Interviewer: The target is a DUF2551 domain-containing protein from Methanocella, possibly a single domain of it: MDFVVNEITKRLYEYLATDVHGIRRVVLQAFVKMKSLTADTLHRMLRERGFCITLKQVTAMLGVIHSKLGILHAHKNSYDSRYEYSLKEKYEGIVRKALASI

The starting minibinder is: MEDEEEREERYRRLFAQLMDIREEYADFVEDDDFDEDAQGDFSEIIDFFADMLENYSPDRRREFERLLDRREERHGERFASFVERLRRLVRLL

Predicted complex (target, then binder):
């Protein structure tokens, strides 16, 4: 629906506009590249890039991106597995465009 | 009787309110007490509500209300307060 996409796009730009440390854009870039991520994988990627961030903080950030923006699928394969997050196909282009404009 | 343009505007307002609740919950999630299961459950609830606005039926509304009931008891008072706000939005459908 046009109003759903318009509202999510607006909030995506606001989310990136407040990216003081550059971490939000790195996270979204990872989703554009990798199709599916867990908190553990993303945590390792961010630590390798020199961000001082805990796994708990990464998990919270993924929840914010998912719940605030609604651009991710979240899936658990089993009761004890970790959530796997992937970028919704209909927002992939919007995310790429937003990342290119900053 | 509500025409199609009026229904679309009402759903647009409901979706904007849903996104405001998402934002408030996201601020809340940065609290030290949050865990991945509560985060996943809230995200599932929000996704269901958004999909319900796109594909509404009384059956999907009943499914959503059952989902809220099941999740509300798992996570305590802070989570339950957000569920109650979602219940108020459902009443506007």

All structures and outcomes here are computed predictions, not measurements.

The first mutant carries F15V, D32F and D47G. The starting binder, our reference, has no reliable pose to show what these residues touch. Do the changes raise, lower or preserve predicted binding?

Designer: They lower it, and the pose remains uncertain. Helix 1 loses an aromatic ring and helix 2 gains a flexible glycine, either of which might hurt.

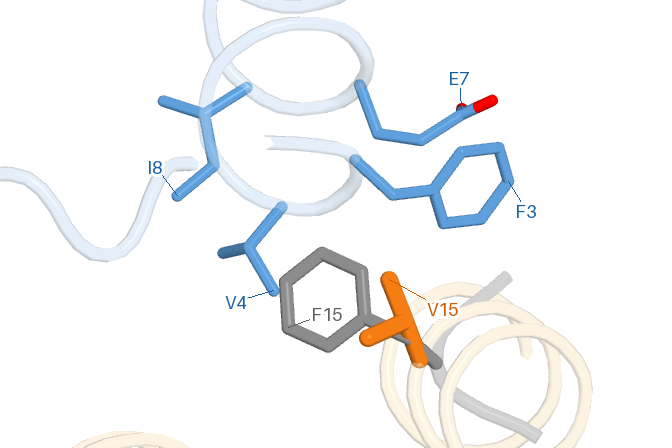
Binder change F15V near target F3, V4, E7 and I8, with the old side chain gray, the new one orange and target residues blue. Here and below, any dashes link polar atoms that lie close in one sampled model; the text counts only contacts that most of the models share.

Interviewer: Would F15G, M19E and S43N, whose contacts are also unknown, disrupt predicted binding?

Designer: Yes, it weakens, again without a dependable pose. Stripping hydrophobic side chains from helix 1 may remove useful packing surface.

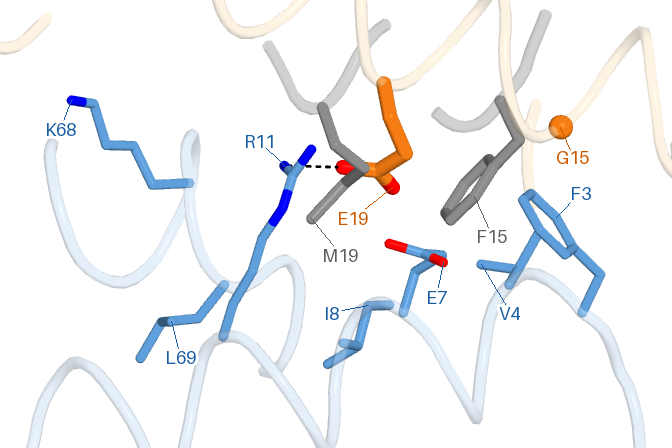
M19E and F15G near target F3, I8, R11 and K68.

Interviewer: Does a mutant with M19Y in helix 1 and D32Y in a loop gain or lose predicted affinity?

Designer: It loses affinity. No clear pose emerges, so there are no contacts to explain why.

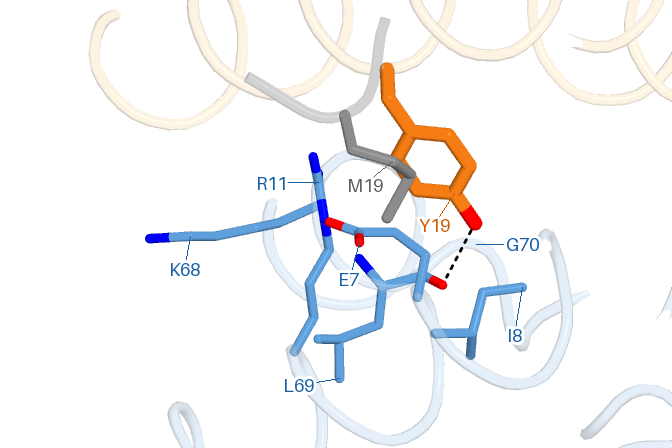
M19Y near target I8, R11, K68 and L69.

Interviewer: How would the binder fare with F15K in helix 1 and I46M in helix 2?

Designer: Likely worse than the reference, and still without a settled pose. Every mutant replacing F15 has done worse, suggesting the ring is useful, though it never changes alone.

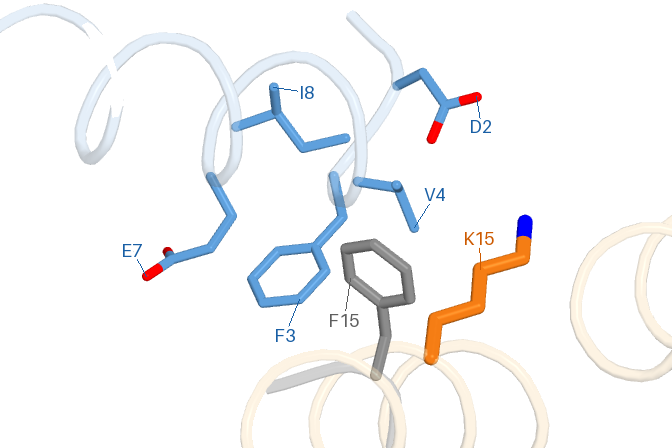
F15K near target F3, V4, E7 and I8.

Interviewer: Do A16L in helix 1 and S43L in helix 2 raise, lower or preserve predicted binding?

Designer: They raise it, and a defined pose appears. Binder L16 rests against target F3 and E7, while L43 meets target H66. The larger hydrophobic side chains plausibly anchor both helices, though I cannot divide the credit. This becomes the reference.

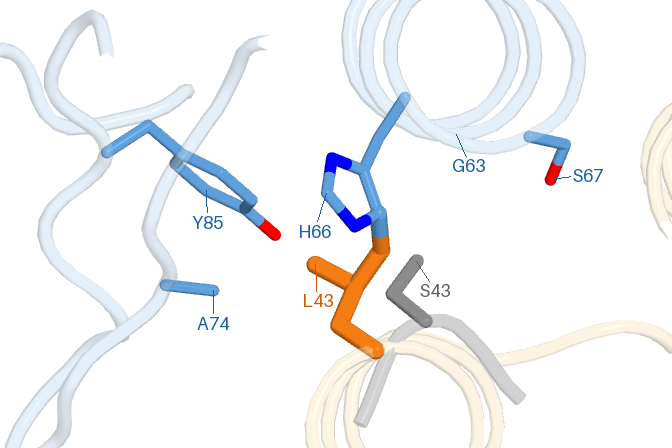
S43L near target G63, H66, S67 and Y85.

Interviewer: Next come V29L and P58E. Binder V29 lies against target G63 and V64, while P58, in helix 3, has no stable contact. Would binding be disrupted in the model?

Designer: Yes, it weakens and the pose becomes unreliable. Leucine may fit poorly against that shallow surface, or losing proline may alter the start of helix 3.

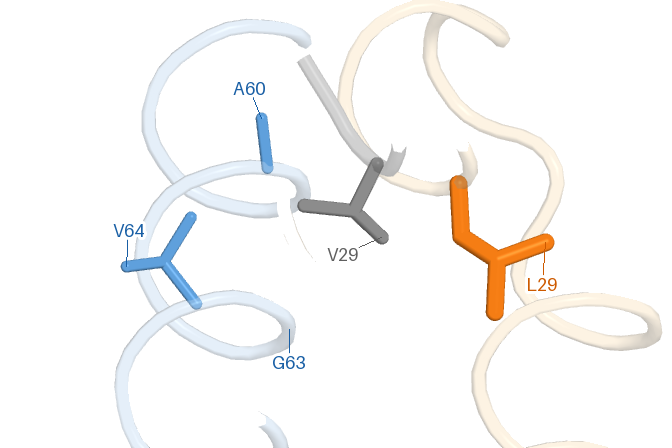
V29L, overlaid on the earlier design's pose, near target A60, G63 and V64.

Interviewer: Consider R12M, V29M and D37W. Binder R12 touches target F3, V29 touches G63 and V64, and D37 forms a salt bridge with K76. Is predicted affinity gained or lost?

Designer: Much is lost, along with any clear pose. Tryptophan cannot replace the charge pairing with K76, though the other changes may contribute.

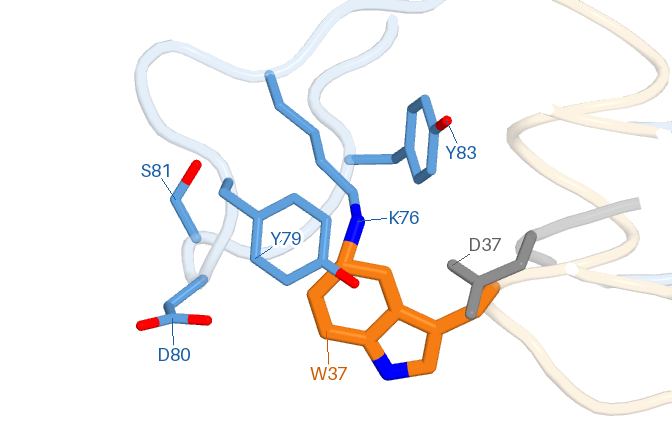
D37W near target K76, Y79 and Y83.

Interviewer: How would Y25Q, V29L, E30W and D37W fare? Binder Y25 grazes target S67, V29 and E30 both contact V64, and D37 pairs with K76.

Designer: Likely far worse than the reference, with no trustworthy pose. V29L and D37W recur from other weakened mutants, making them suspects, but neither is isolated.

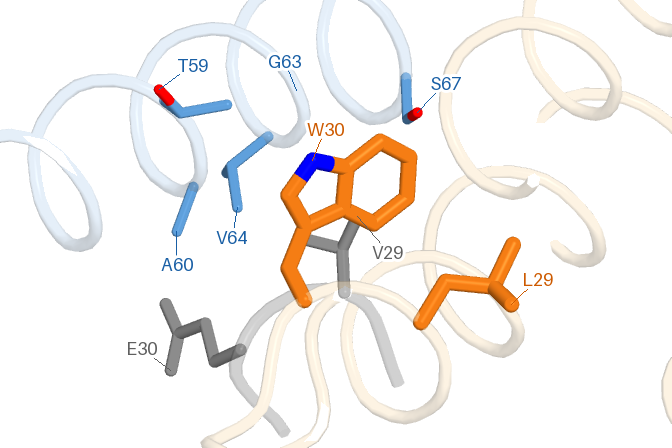
E30W and V29L near target A60, G63 and V64.

Interviewer: Neither I21 in helix 1 nor I46 in helix 2 steadily touches the target. Do I21V and I46F raise, lower or preserve predicted binding?

Designer: They raise it greatly. V21 stays off the target and F46 only brushes S67. However, binder F15 now packs against target I8, and R22 hydrogen-bonds to the backbone of S67. Repacking within the binder may position its helices better. Both changes are kept.

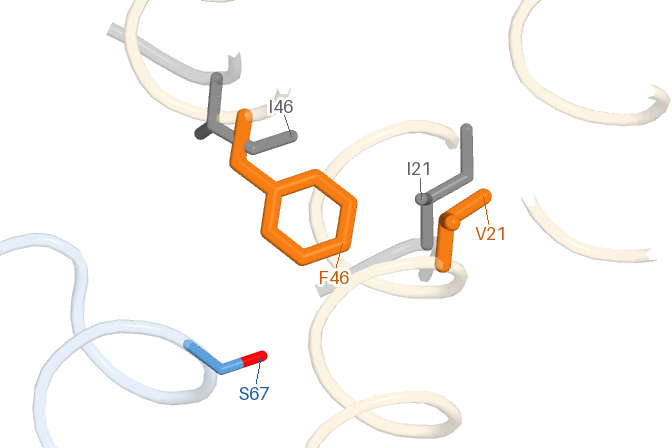
I46F and I21V with target S67.

Interviewer: Binder Y11 contacts target V4, A26 sits against V64 and K68, and D41 skims Y83. Would Y11R, A26Y and D41E disrupt predicted binding?

Designer: Yes, severely, and the pose is no longer clear. Tyrosine may be too bulky for alanine's space, and arginine may suit the hydrophobic V4 poorly.

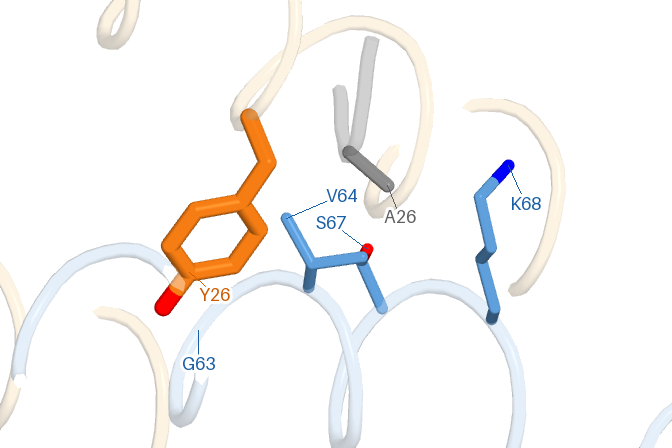
A26Y near target V64, S67 and K68.

Interviewer: Now V29I, D33E and Q39M. Binder V29 touches target A60 and V64, loop residue D33 touches K56, and Q39 lies against T59, hydrogen-bonding to its backbone. Is predicted affinity gained or lost?

Designer: It is gained. I29 adds G63 to its contacts, M39 covers T59 and G63, and E33 lets go of the target. Binder E44 also gains a hydrogen bond to Y83. Hydrophobic cover over the exposed glycine plausibly outweighs glutamine's lost bond. All three carry forward.

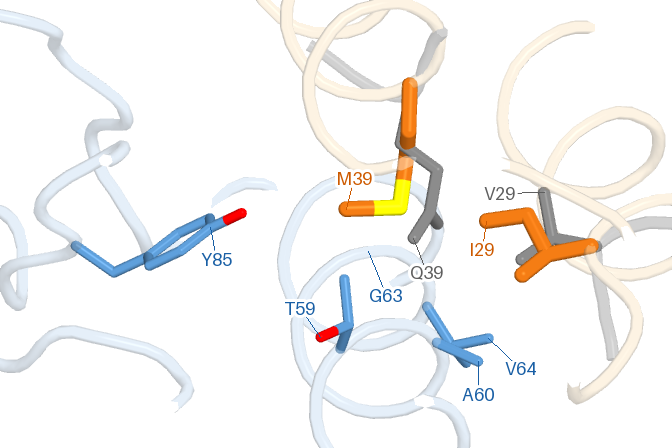
Q39M and V29I near target T59, A60, G63 and V64.

Interviewer: How would R12E with D41E fare? Binder R12 rests on target F3, and D41 hydrogen-bonds to Y83, partly through backbone.

Designer: Likely better than the reference, which it replaces. E12 still touches F3, and E41 retains only the backbone bond. Those contacts do not explain the gain, but D41E is evidently tolerable here, despite appearing in a weakened mutant earlier.

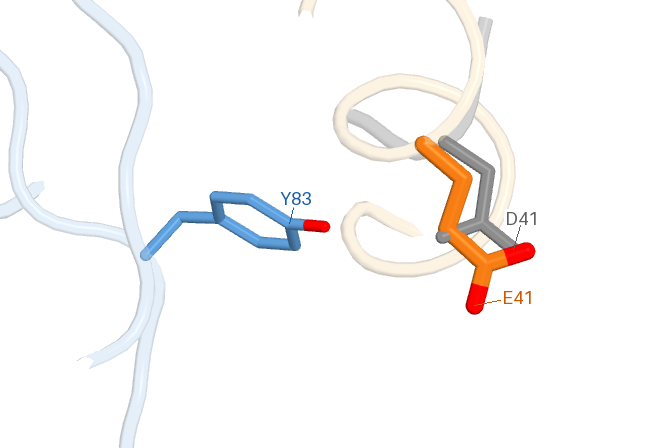
D41E beside target Y83.

Interviewer: Binder I29 contacts target A60 and G63, and L43 contacts H66 and S67. Do I29V and L43A raise, lower or preserve predicted binding?

Designer: They lower it sharply. V29 loses steady contact, while A43 keeps the same neighbors. Binder Y25 and F46 settle against S67, but R22 loses its hydrogen bonds to H66 and S67, and E41 its bond to Y83. Smaller side chains may let the binder shift. Valine served in earlier references, so I suspect alanine more.

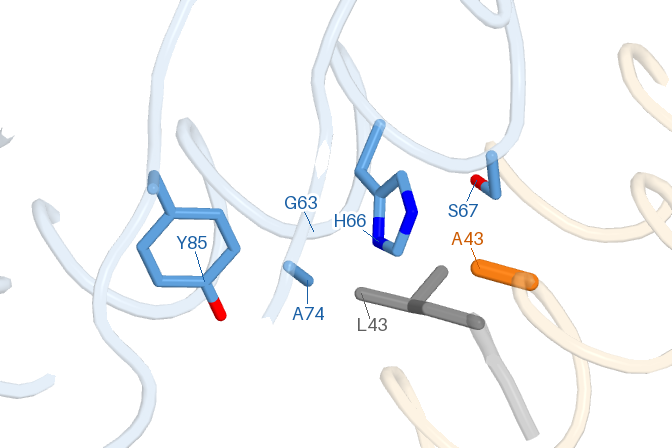
L43A near target G63, H66, S67 and Y85.

Interviewer: Binder D3, near the N-terminus, has no regular target contact, and E12 touches F3. Would D3S and E12K disrupt predicted binding?

Designer: No, it looks about the same, so the reference stays. K12 still touches F3. Binder I29 and L43 gain packing while R22 and E41 lose hydrogen bonds. Position 12 seems to accept either charge, perhaps because the side chain's hydrocarbon stem does the packing.

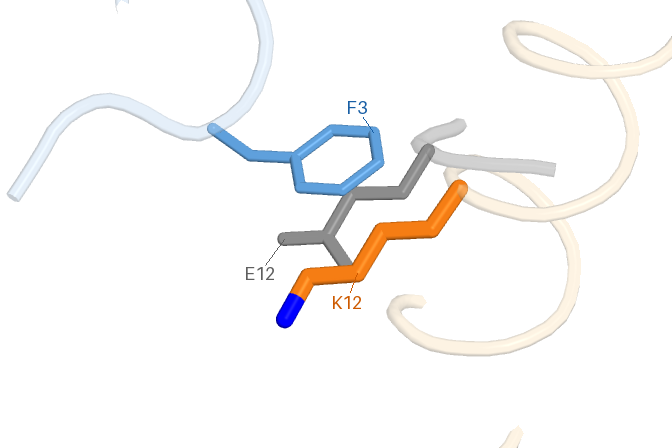
E12K beside target F3.

Interviewer: Take D37E, E73A, R78Q and V90A. Binder D37 pairs with target K76, while the others, in a loop and helix 4, have no lasting contact. Is predicted affinity gained or lost?

Designer: It is gained, and all four are kept. E37 preserves the salt bridge, and the rest remain off the target. Binder D32 now pairs with K56, F34 packs against K56, and I29 reaches V64, though E36 leaves Y83 and Y85. Glutamate's longer reach might let the adjoining loop settle, but the distant changes could matter too.

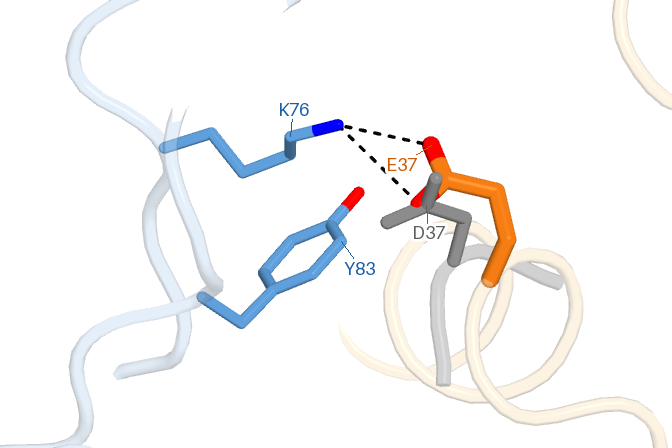
D37E near target K76 and Y83.

Interviewer: How would E37V and E44D fare? Binder E37 makes that salt bridge, and E44 both packs against and hydrogen-bonds to target Y83.

Designer: Likely worse than the reference. V37 merely grazes Y83, and D44 barely reaches A74. The loop's contacts with K56 also vanish, as does R22's packing on S67. Valine lacks the charge for K76, and aspartate is probably too short for Y83.

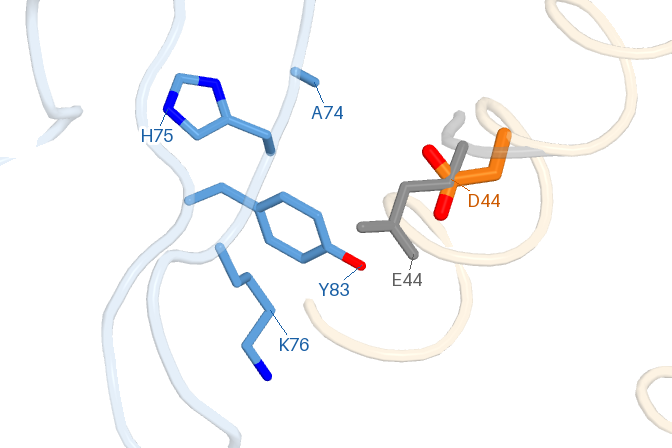
E44D near target A74, K76 and Y83.

Interviewer: Neither D3 nor helix 2's F42 holds a target contact. Do D3S and F42M raise, lower or preserve predicted binding?

Designer: They raise it, giving a new reference. Neither new residue contacts the target steadily, so the interface offers no explanation. D3S appeared in a neutral mutant, which tentatively points to methionine adjusting the binder's own packing.

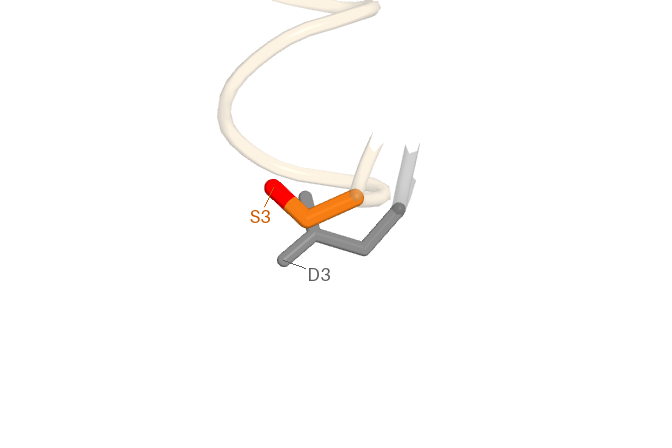
D3S, with no target residue close enough to draw.

Interviewer: Binder E12 touches target F3, M39 covers T59 and G63, and E41 has a backbone hydrogen bond with Y83. Would E12K, M39R and E41D disrupt predicted binding?

Designer: Yes, badly, leaving no reliable pose. K12 and D41 were each tolerated before, so M39R is the likeliest cause. It would put a bulky charge on an uncharged patch.

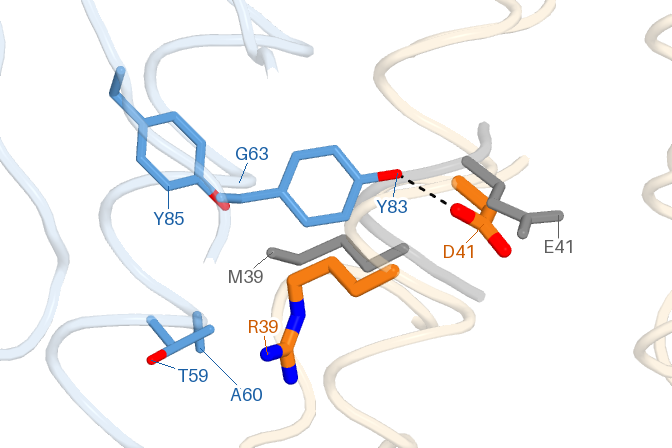
M39R and E41D near target T59, G63 and Y83.

Interviewer: Binder E37 pairs with target K76, and L43 packs against H66, S67 and Y85. Do E37Q and L43I gain or lose predicted affinity?

Designer: They lose a great deal. Q37 trades the salt bridge for a hydrogen bond and touches Y79, while I43 swaps Y85 for G63. Binder E36 regains Y83 and Y85, but R22's bond to H66, E41's bond to Y83 and E23's contact with K68 disappear. Both the lost charge and isoleucine's different branching could be responsible.

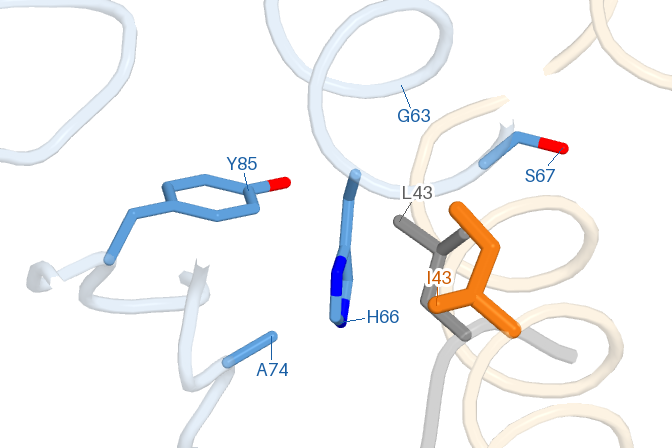
L43I near target G63, H66, S67 and Y85.

Interviewer: Which design comes out best overall?

Designer: The reference that took on D3S and F42M. It has a confident modelled interface and is predicted to bind far better than the start: MESEEEREERYERLFLQLMDVREEYADFIEDDEFDEEAMGEMLEIFDFFADMLENYSPDRRREFERLLDRREARHGEQFASFVERLRRLARLL

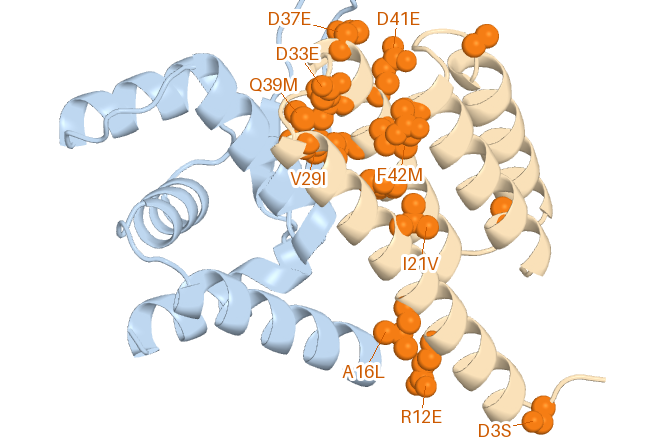
The final complex, with the target pale blue, the binder pale orange and side chains that differ from the start as orange spheres.

Interviewer: What does this target want from a binder?

Designer: The predictions favor hydrophobic packing bordered by acidic residues. Binder F15 and L16 cover the target's first helix around F3. A small A26, a beta-branched I29 and an uncharged M39 fit the stretch from T59 to K68, with L43 against H66, S67 and Y85. Binder R22 supplies hydrogen bonds to H66 and S67.

Around these, binder D32, E36, E37, D47 and E54 pair with target K56, R82, K76, K88 and K90 respectively, and E44 reaches Y83. Supporting residues such as V21, M42 and F46 may help indirectly.

The predictions disfavor replacing F15, bulk at 26, leucine or methionine at 29, arginine at 39, alanine or isoleucine at 43, removing the charge at 37 and shortening E44. These changes all came in combinations, so each warning is an inference.